Student: The target is 3-hydroxyacyl-[acyl-carrier-protein] dehydratase from Myroides guanonis.

Target sequence: MLKEFYSVEQFEKEGDSYSAVILLNENHSIFEGHFPQNPVMPGVCMMQIVKDIVENTFEKQLFMQQVSNVKFMSLINPFDSNSIRLDFTVNELDSTFKVKSSITHKGVTAFKMNSSYLEK

Starting minibinder sequence: DENLTEEERIQLQNVIDMVEALQGKPPVPPVKVGMSRRLTRIFKRRTGAKVTQDGDMATIQIVKSLQ

Co-folded model of the target and the binder:
């Protein structure tokens, strides 16, 4: 969990499809270092947010088993807008969670990932 | 030489950081990531990673880093 990096403002479930509105803390020290005078959401932070939200949704601790189809499609400057939208679907089978996720910022898709997680 | 835009440099750094974050517990399955042939060539040169390219998708073998 990234401490004080983001908060979930809205969360919605429809069948196996989930969406969340997430507010980034644009004043977080991560954005001071990444990059000085050019704040950009790190790709690994997007990956960690997906895992955090899946863990919270299913109330489980998970290990990332596999990552595929990762696309870093556009840059997120949290000072342009600190709001991002996460959309994901989950297929759960035998303690494995297979997740397809995307993150949009200002209506533009910035990140896509297929990931699988094992229940701890 | 490489002639990268700032956006391209940051996206390349995203891939490098992702690969580094995934190292540690072998074996880790290869990661399929969206990356142009040009960026893949630069990535391979900078990291020495084993990569197979298919169109705009690169399959990167994740190996334990030397510490």
């Amino acid at each position: 969990m990234l401490k004080e990096f983001y908060s979930v403002e809205q969360f919605e479930k429809e069948g196996d499809s989930y969406s969340a509105v997430i507010l980034l803390n644009e004043n977080h020290s991560i954005f001071e270092g990444h990059f000085p005078q050019n704040p950009v959401m790190p790709g690994v932070c997007m990956m960690q947010i997906v895992k955090d939200i899946v863990e919270n949704t299913f109330e489980k601790q998970l290990f990332m088993q596999q990552v595929s189809n990762v696309k870093f499609m556009s840059l997120i400057n949290p000072f342009d807008s600190n709001s991002i939208r996460l959309d994901f679907t989950v297929n759960e089978l035998d303690s494995t969670f297979k997740v397809k996720s995307s993150i949009t910022h200002k209506g533009v898709t910035a990140f896509k990932m297929n990931s699988s997680y094992l229940e701890k | 030489d490489e002639n990268l835009t700032e956006e391209e440099r940051i996206q390349l750094q995203n891939v490098i950081d992702m690969v580094e974050a995934l190292q540690g517990k072998p074996p880790v399955p290869p990661v399929k990531v969206g990356m142009s042939r040009r960026l893949t060539r630069i990535f391979k040169r900078r990291t020495g990673a084993k990569v197979t390219q298919d169109g705009d998708m690169a399959t990167i073998q994740i190996v334990k880093s030397l510490q």

Tutor: Every structure and binding outcome we discuss is computed rather than measured.

Student: The starting binder is our reference. Its Gln11, in the first helix, hydrogen-bonds to the backbone of target Phe72. Is Gln11→Val predicted to be good or bad for binding?

Tutor: Very bad. Valine cannot make that side-chain bond and only grazes target Leu75. Binder Asn14 and Val15 also lose target Phe72, so the helix probably sits differently, and new contacts elsewhere don't compensate.

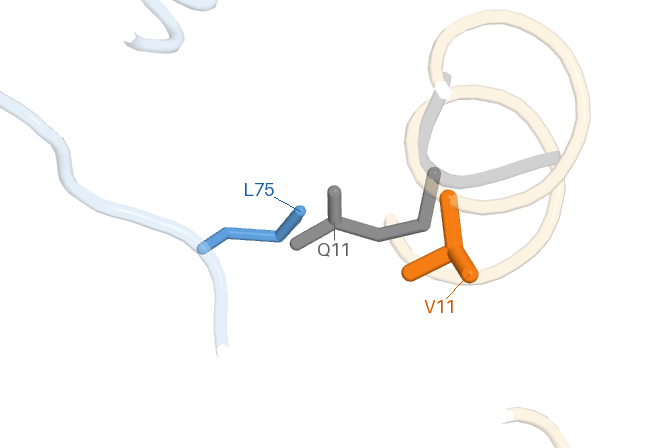
Gln11→Val near target Leu75, with the old binder laid onto the new pose, the old side chain gray, the new one orange and target residues blue. The close-ups each come from a single predicted structure, whose polar contacts are dashed; a bond that most other predictions lack is treated as absent in the text.

Student: Further along that helix, Ala21 just brushes target Val44. Would Ala21→Tyr be expected to bind less well than the reference?

Tutor: Yes, less well. Tyrosine rests against target Val44, Met47 and Met64 and hydrogen-bonds to Gln48, but binder Lys32 loses a backbone bond to target Asn69. Fitting the ring may disturb the strand pairing.

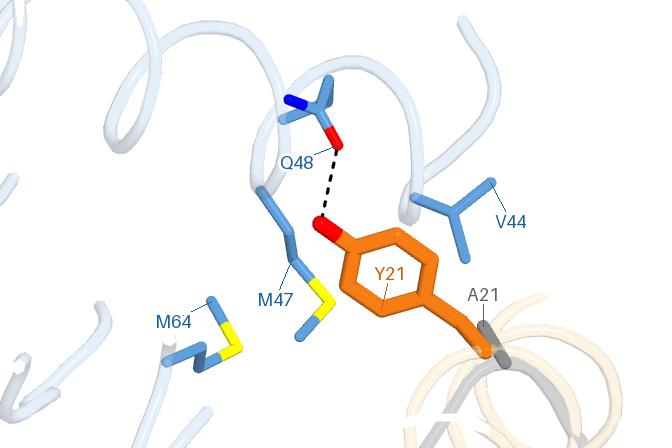
Ala21→Tyr with target Val44, Met47, Gln48 and Met64.

Student: In the helix, Glu6 skims target Asn38, and Ile10 lies against target Phe35, Val40 and Leu75. Val31, in the first strand, meets target Val67. Is Glu6→Asp + Ile10→Val + Val31→Ile likely to make the binder stickier?

Tutor: No, likely less sticky. Val10 keeps only target Leu75, while Asp6 and Ile31 hardly reach the target. Thinner packing may be responsible, but no single mutation can be blamed.

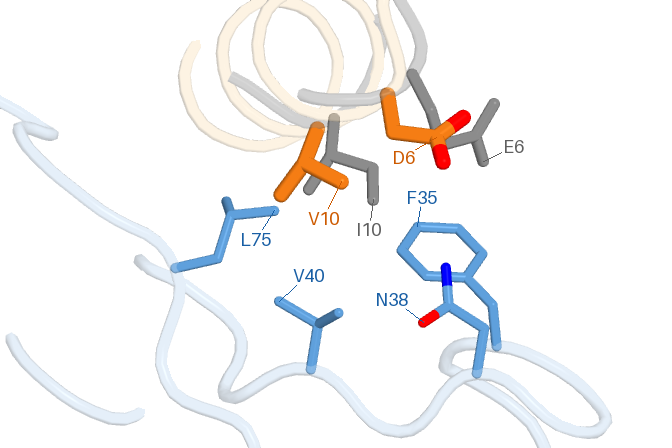
Ile10→Val and Glu6→Asp with target Phe35, Asn38, Val40 and Leu75.

Student: Met18 in the helix sits against target Met47 and Val70, and Gly34 in the strand forms a backbone bond with that Val70. How should Met18→Phe + Gly34→Pro rank in predicted binding?

Tutor: Far below the reference, with no reliable placement on the target. Proline lacks the backbone NH used in strand pairing, and a rigid ring may not fit where methionine does. Either could be the cause.

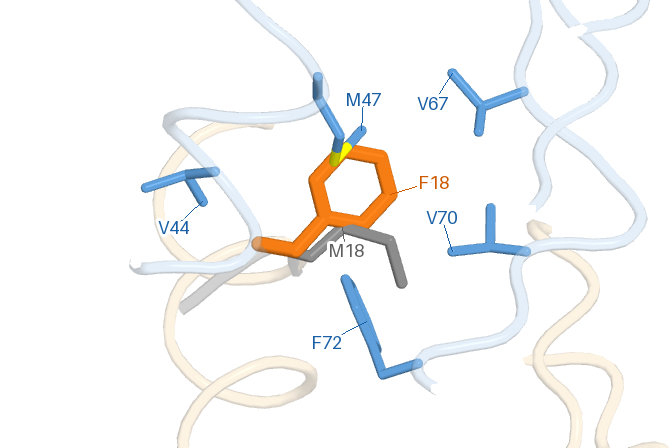
Met18→Phe, laid onto the earlier pose, with target Met47, Val70 and Phe72.

Student: Glu6 is near target Asn38, and Glu7 leans on target Leu75. Lys32 touches target Ser68 and pairs with the backbone of Asn69 and Val70. Good or bad in the model: Glu6→Gln + Glu7→Met + Lys32→Tyr?

Tutor: Very bad. Gln6 and Met7 make only glancing contact. Tyr32 now pairs with target Val70 and Phe72 and lies against Lys71, while binder Val31 loses target Val67. This suggests the strand has slipped along its partner.

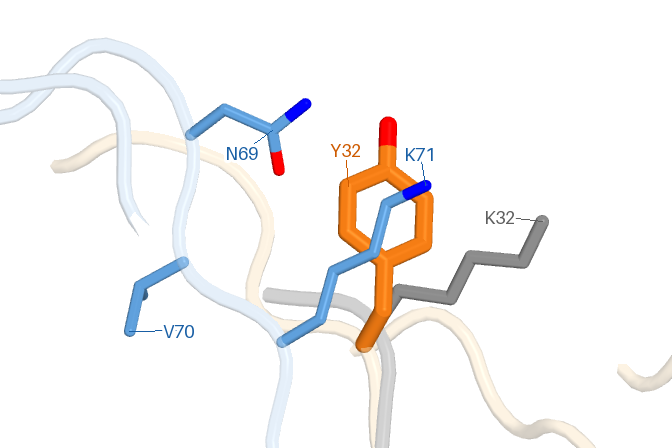
Lys32→Tyr with target Asn69, Val70 and Lys71, the old binder laid onto the new pose.

Student: Val15 in the helix rests on target Phe72, and Glu6 skims target Asn38. Would Glu6→Asp + Val15→Ala weaken predicted binding?

Tutor: Yes, greatly. Asp6 has no lasting contact, and alanine scarcely reaches target Phe72. Losing hydrophobic cover on that ring is a plausible cause, though the mutations aren't separated.

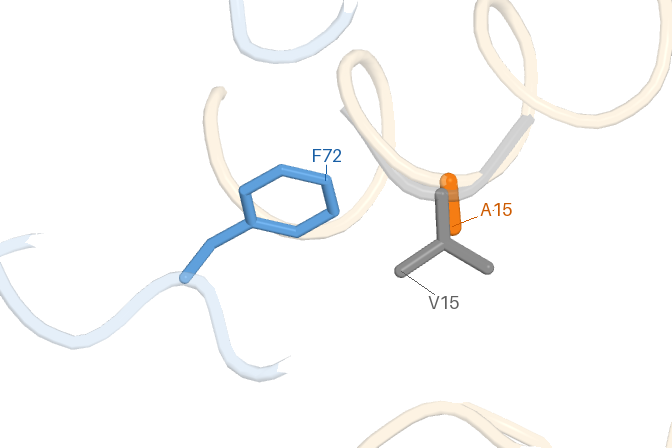
Val15→Ala with target Phe72.

Student: Ala21 brushes target Val44. In the loop after the helix, Lys25 grazes target Phe63 and Pro27 has no stable contact. Is Ala21→Tyr + Lys25→Glu + Pro27→Leu likely to be stickier?

Tutor: Yes, likely stickier, and it becomes the reference. Tyr21 makes the same contacts as before, while Glu25 reaches target Met64 and Leu27 meets target Gln65. Since tyrosine alone hurts, the loop mutations appear to make the difference, perhaps by extending the interface.

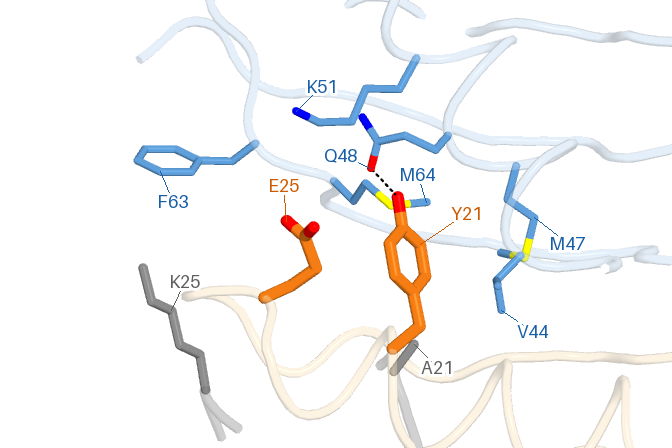
Ala21→Tyr and Lys25→Glu with target Val44, Met47, Gln48, Lys51, Phe63 and Met64.

Student: Asp17 in the helix lightly touches target Val44, Glu25 lies on target Met64, and Val31 on target Val67. Where does the model rank Asp17→Ser + Glu25→Tyr + Val31→Asn?

Tutor: Far below the reference. Ser17 and Tyr25 keep similar contacts, but Asn31 nearly loses target Val67. A polar amide suits that greasy neighbor poorly, though removing two negative charges may also matter.

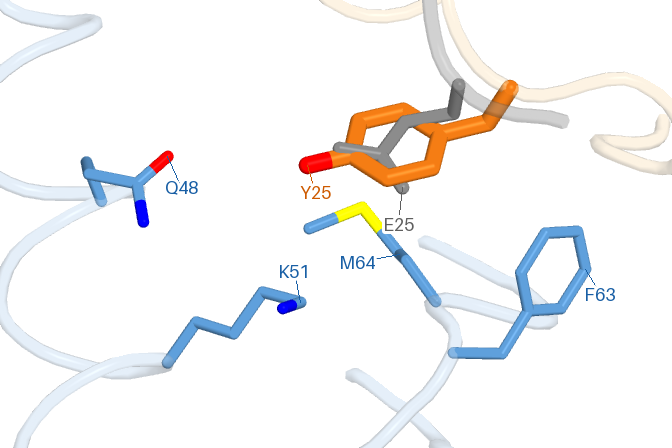
Glu25→Tyr with target Gln48, Lys51, Phe63 and Met64.

Student: Val33 in the strand nestles against target Val70. Is Val33→Lys predicted to be good or bad?

Tutor: Very bad, and the model finds no convincing bound arrangement. Lysine probably forces a charge into a hydrophobic spot, and it also favors strands less than valine does.

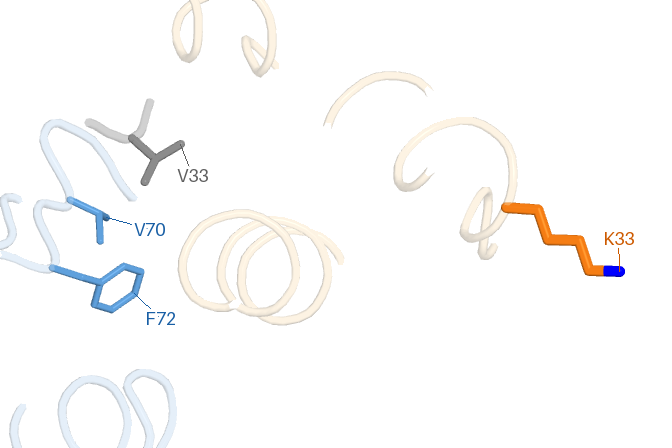
Val33→Lys, laid onto the earlier pose, with target Val70 and Phe72.

Student: Glu7 touches target Leu75, and Tyr21 spans target Val44, Met47, Gln48 and Met64. Lys32 meets target Ser68 and pairs with the strand around it. Would Glu7→Trp + Tyr21→Gln + Lys32→Met be expected to bind less well?

Tutor: No, about as well, and the reference stays. Trp7 spreads over target Met73, Ser74 and Leu75, Gln21 keeps only target Val44, and Met32 retains most of the pairing. Gains and losses may cancel.

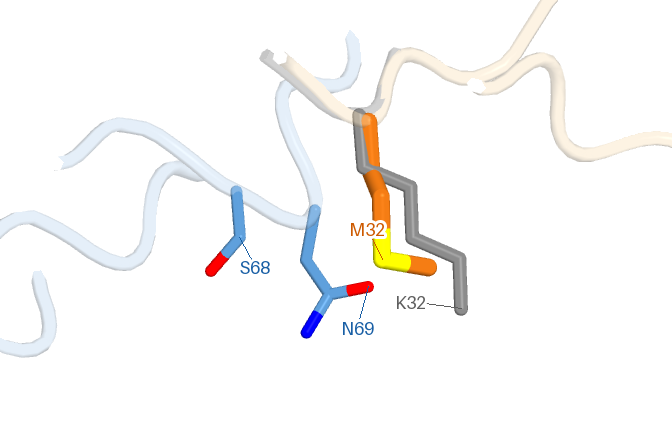
Lys32→Met with target Ser68 and Asn69.

Student: In this reference, Glu6 hydrogen-bonds to target Asn38. Is Glu6→Leu likely to make the binder stickier?

Tutor: No, likely unchanged, so Glu6 stays. Leucine gives up the bond and just skims that asparagine, suggesting this peripheral bond contributes little.

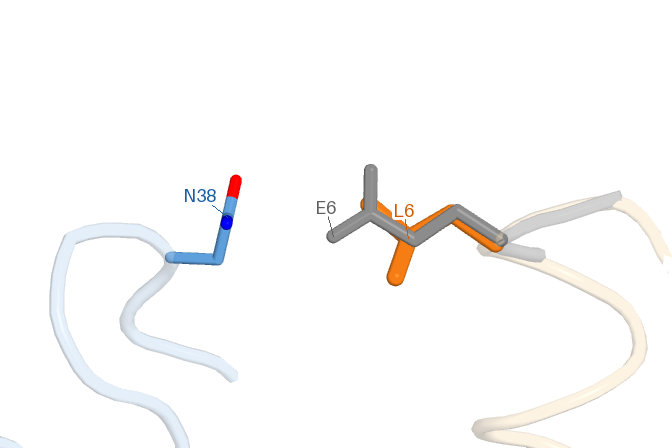
Glu6→Leu with target Asn38.

Student: Ile10 contacts target Phe35, Val40 and Leu75. How does Ile10→Val alone rank in the predictions?

Tutor: Level with the reference, which stays. Valine loses target Val40 but keeps Phe35 and Leu75, so a smaller hydrophobic residue seems sufficient.

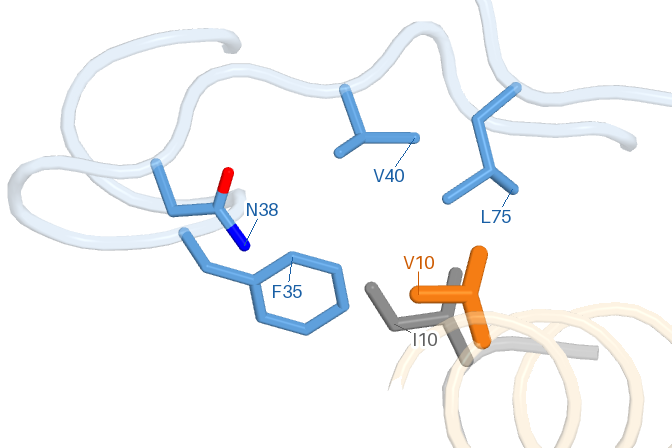
Ile10→Val with target Phe35, Asn38, Val40 and Leu75.

Student: Ile10 has those same partners, and Pro29 in the loop rests against target Gln66. Good or bad for predicted binding: Ile10→Val + Pro29→His?

Tutor: Good, and this is the new reference. Val10 behaves as before, when it was neutral alone, which points to His29. Histidine makes no persistent contact, but binder Val28 now settles against target Met64, Gln65 and Val67. Removing proline may let the loop fit more closely.

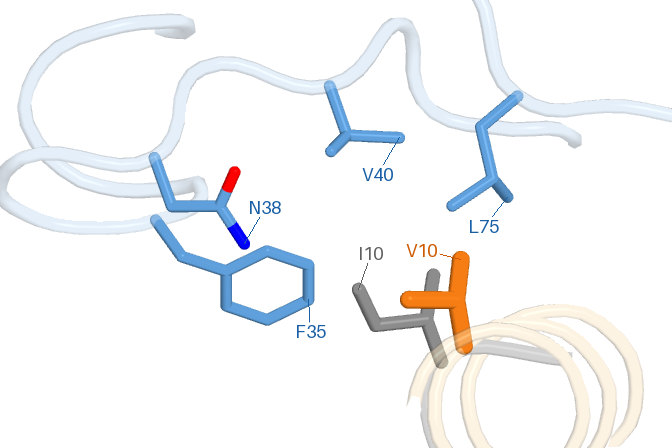
Ile10→Val with target Phe35, Asn38, Val40 and Leu75.

Student: Pro30, at the start of the strand, only grazes target Val67. Would Pro30→Tyr bind less well in the model?

Tutor: No, better, and it becomes the reference. Tyrosine has equally little contact, but binder Glu25 gains a salt bridge to target Lys51 and a hydrogen bond to the backbone of target Met64. Binder Tyr21 also lies against target Gln48. The benefit seems indirect, perhaps through the loop's shape.

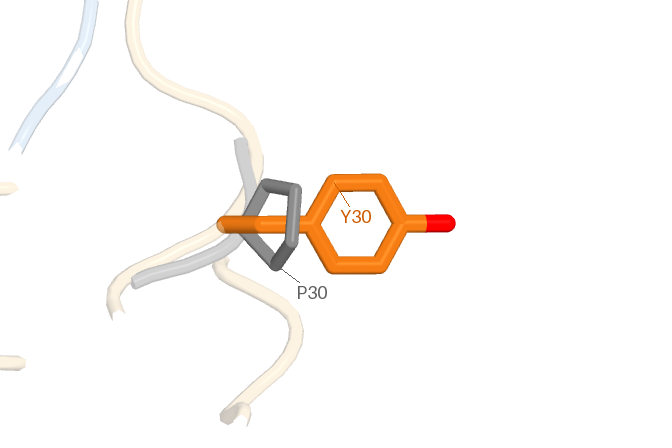
Pro30→Tyr, with no target residue close enough to be drawn.

Student: Val15 covers target Phe72, Glu25 holds target Lys51 and Met64, and Val28 meets target Met64, Gln65 and Val67. Is Val15→Ala + Glu25→Pro + Val28→Ala likely to be stickier?

Tutor: No, likely less sticky. Ala15 hardly reaches its ring, Pro25 loses both polar interactions, and Ala28 trades packing for a backbone bond to target Gln65. Binder Leu22 also leaves target Met47 and Met64. Any of these losses could contribute.

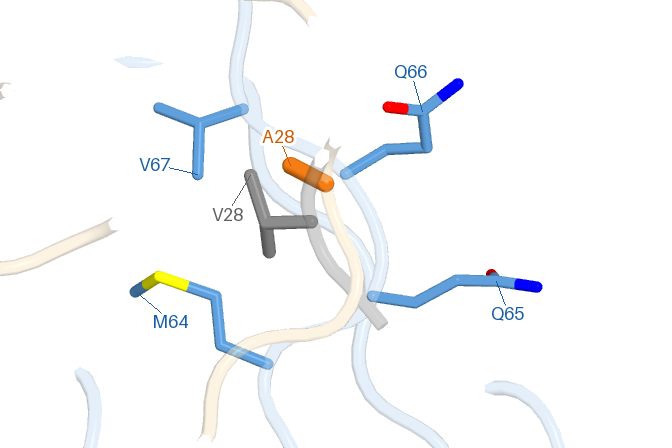
Val28→Ala with target Met64, Gln65, Gln66 and Val67.

Student: Lys32 pairs with the backbone of target Val67, Asn69 and Val70 and touches Ser68. What is the predicted ranking for Lys32→Arg?

Tutor: Level with the reference, so lysine stays. Arginine preserves all those contacts, as fits a position that works mainly through its backbone.

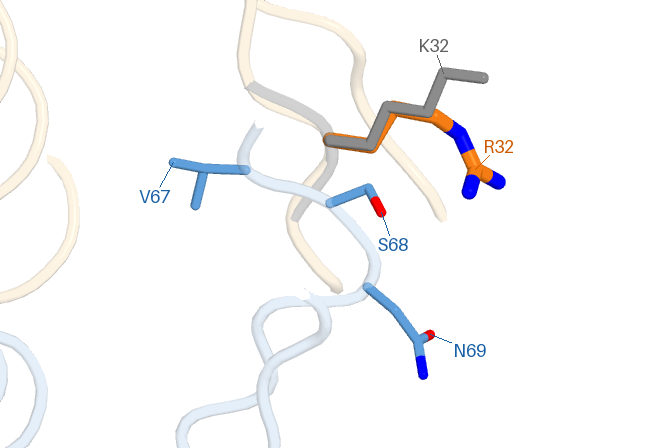
Lys32→Arg with target Val67, Ser68 and Asn69.

Student: Asn14 in the helix bonds to the backbone of target Gly43 and touches Phe72. Leu27 lies against target Phe63 and Leu118, and Val31 against target Val67. Is Asn14→Arg + Leu27→Ile + Val31→Leu good or bad in the model?

Tutor: Bad. Ile27 adds target Gln65 and Leu31 adds target Val70, but Arg14 bonds to the backbone of target Met41 instead. Binder Val15 loses target Phe72, and binder Glu25 loses its salt bridge. The bulkier residues may displace the helix.

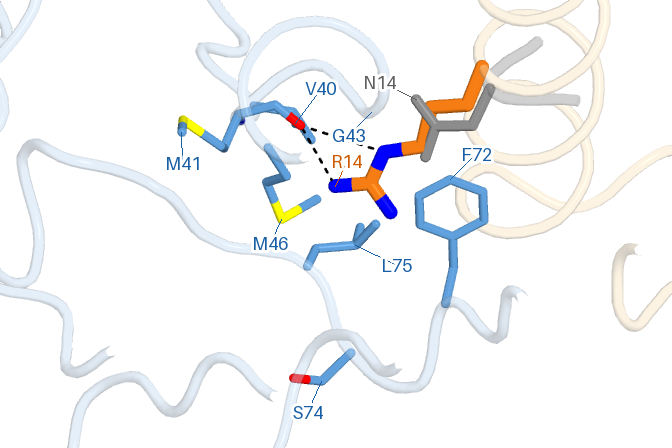
Asn14→Arg with target Val40, Met41, Gly43 and Phe72.

Student: Glu25 engages target Lys51 and Met64, and Leu27 covers target Phe63 and Leu118. Would Glu25→Leu + Leu27→Pro be expected to bind less well?

Tutor: Yes, less well. Leu25 still touches target Met64 but cannot form the polar bonds, and Pro27 keeps only target Phe63. Binder Leu22 again loses both target methionines, suggesting the loop helps seat the helix's end.

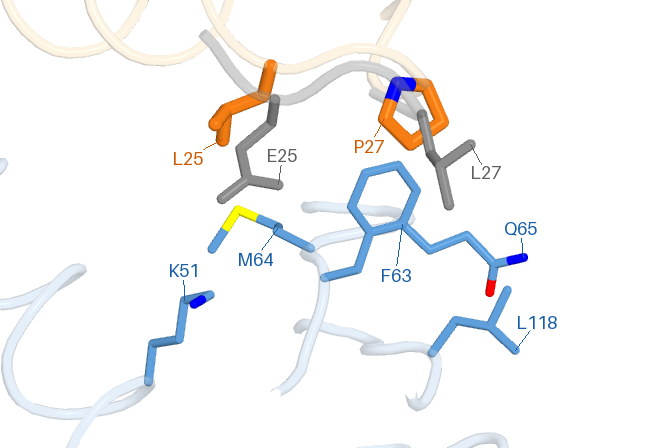
Leu27→Pro and Glu25→Leu with target Lys51, Phe63, Met64 and Leu118.

Student: Val15 rests on target Phe72. Is Val15→Met likely to make the binder stickier?

Tutor: No, likely unchanged, and valine stays. Methionine keeps that contact, and binder Gln11 regains its bond to the backbone of target Phe72 without evident benefit. Either hydrophobic side chain seems adequate.

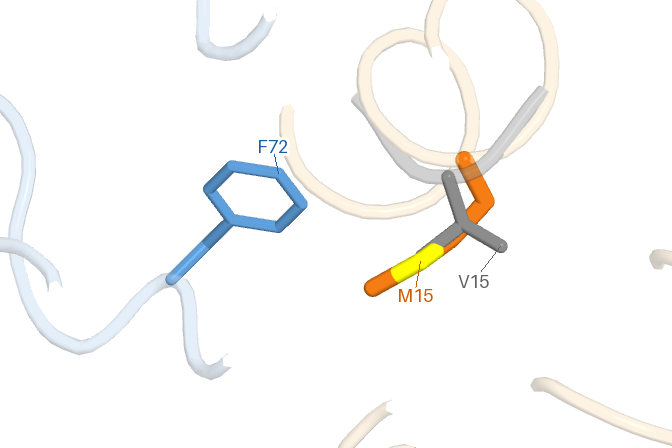
Val15→Met with target Phe72.

Student: Which design is best overall?

Tutor: The one carrying Ile10→Val + Ala21→Tyr + Lys25→Glu + Pro27→Leu + Pro29→His + Pro30→Tyr. It is predicted to bind far better than the start, with a confidently modelled interface.

Final sequence: DENLTEEERVQLQNVIDMVEYLQGEPLVHYVKVGMSRRLTRIFKRRTGAKVTQDGDMATIQIVKSLQ

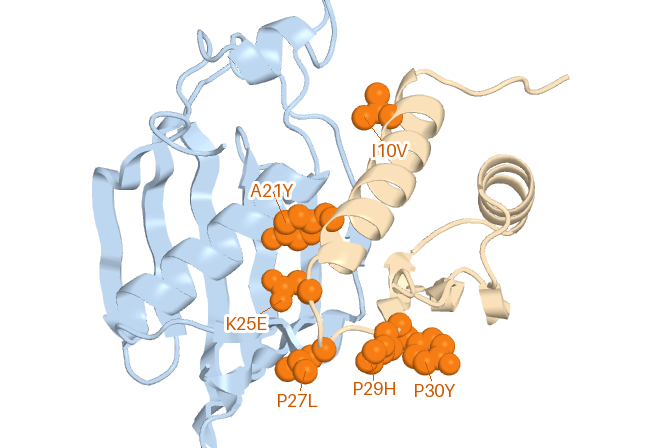
The final complex, with the target pale blue, the binder pale orange and side chains that differ from the start as orange spheres.

Student: What does this target want from a binder?

Tutor: The predictions favor a helix over a hydrophobic surface, beside a strand that pairs with the target's own. On the helix, they favor hydrophobic side chains at 10 for target Phe35 and Leu75, at 15 for target Phe72, and at 18 and 22 around target Met47. They also favor keeping binder Gln11 and Asn14, whose amides can bond to the target's backbone.

On the binder's strand, they favor valines at 31 and 33 against target Val67 and Val70, with backbone pairing at 32 and 34. In the loop, they favor Glu25 facing target Lys51, hydrophobic residues at 27 and 28, and replacing the prolines at 29 and 30. Binder Tyr21 appears in improved designs only alongside the altered loop.

The clearest things to avoid are valine at 11 and lysine at 33. Alanine at 15, proline at 34 and tyrosine at 32 are suspect too, though they appear only in combinations. Extra contacts alone do not ensure better predicted binding, especially when they disturb the helix or the strand pairing.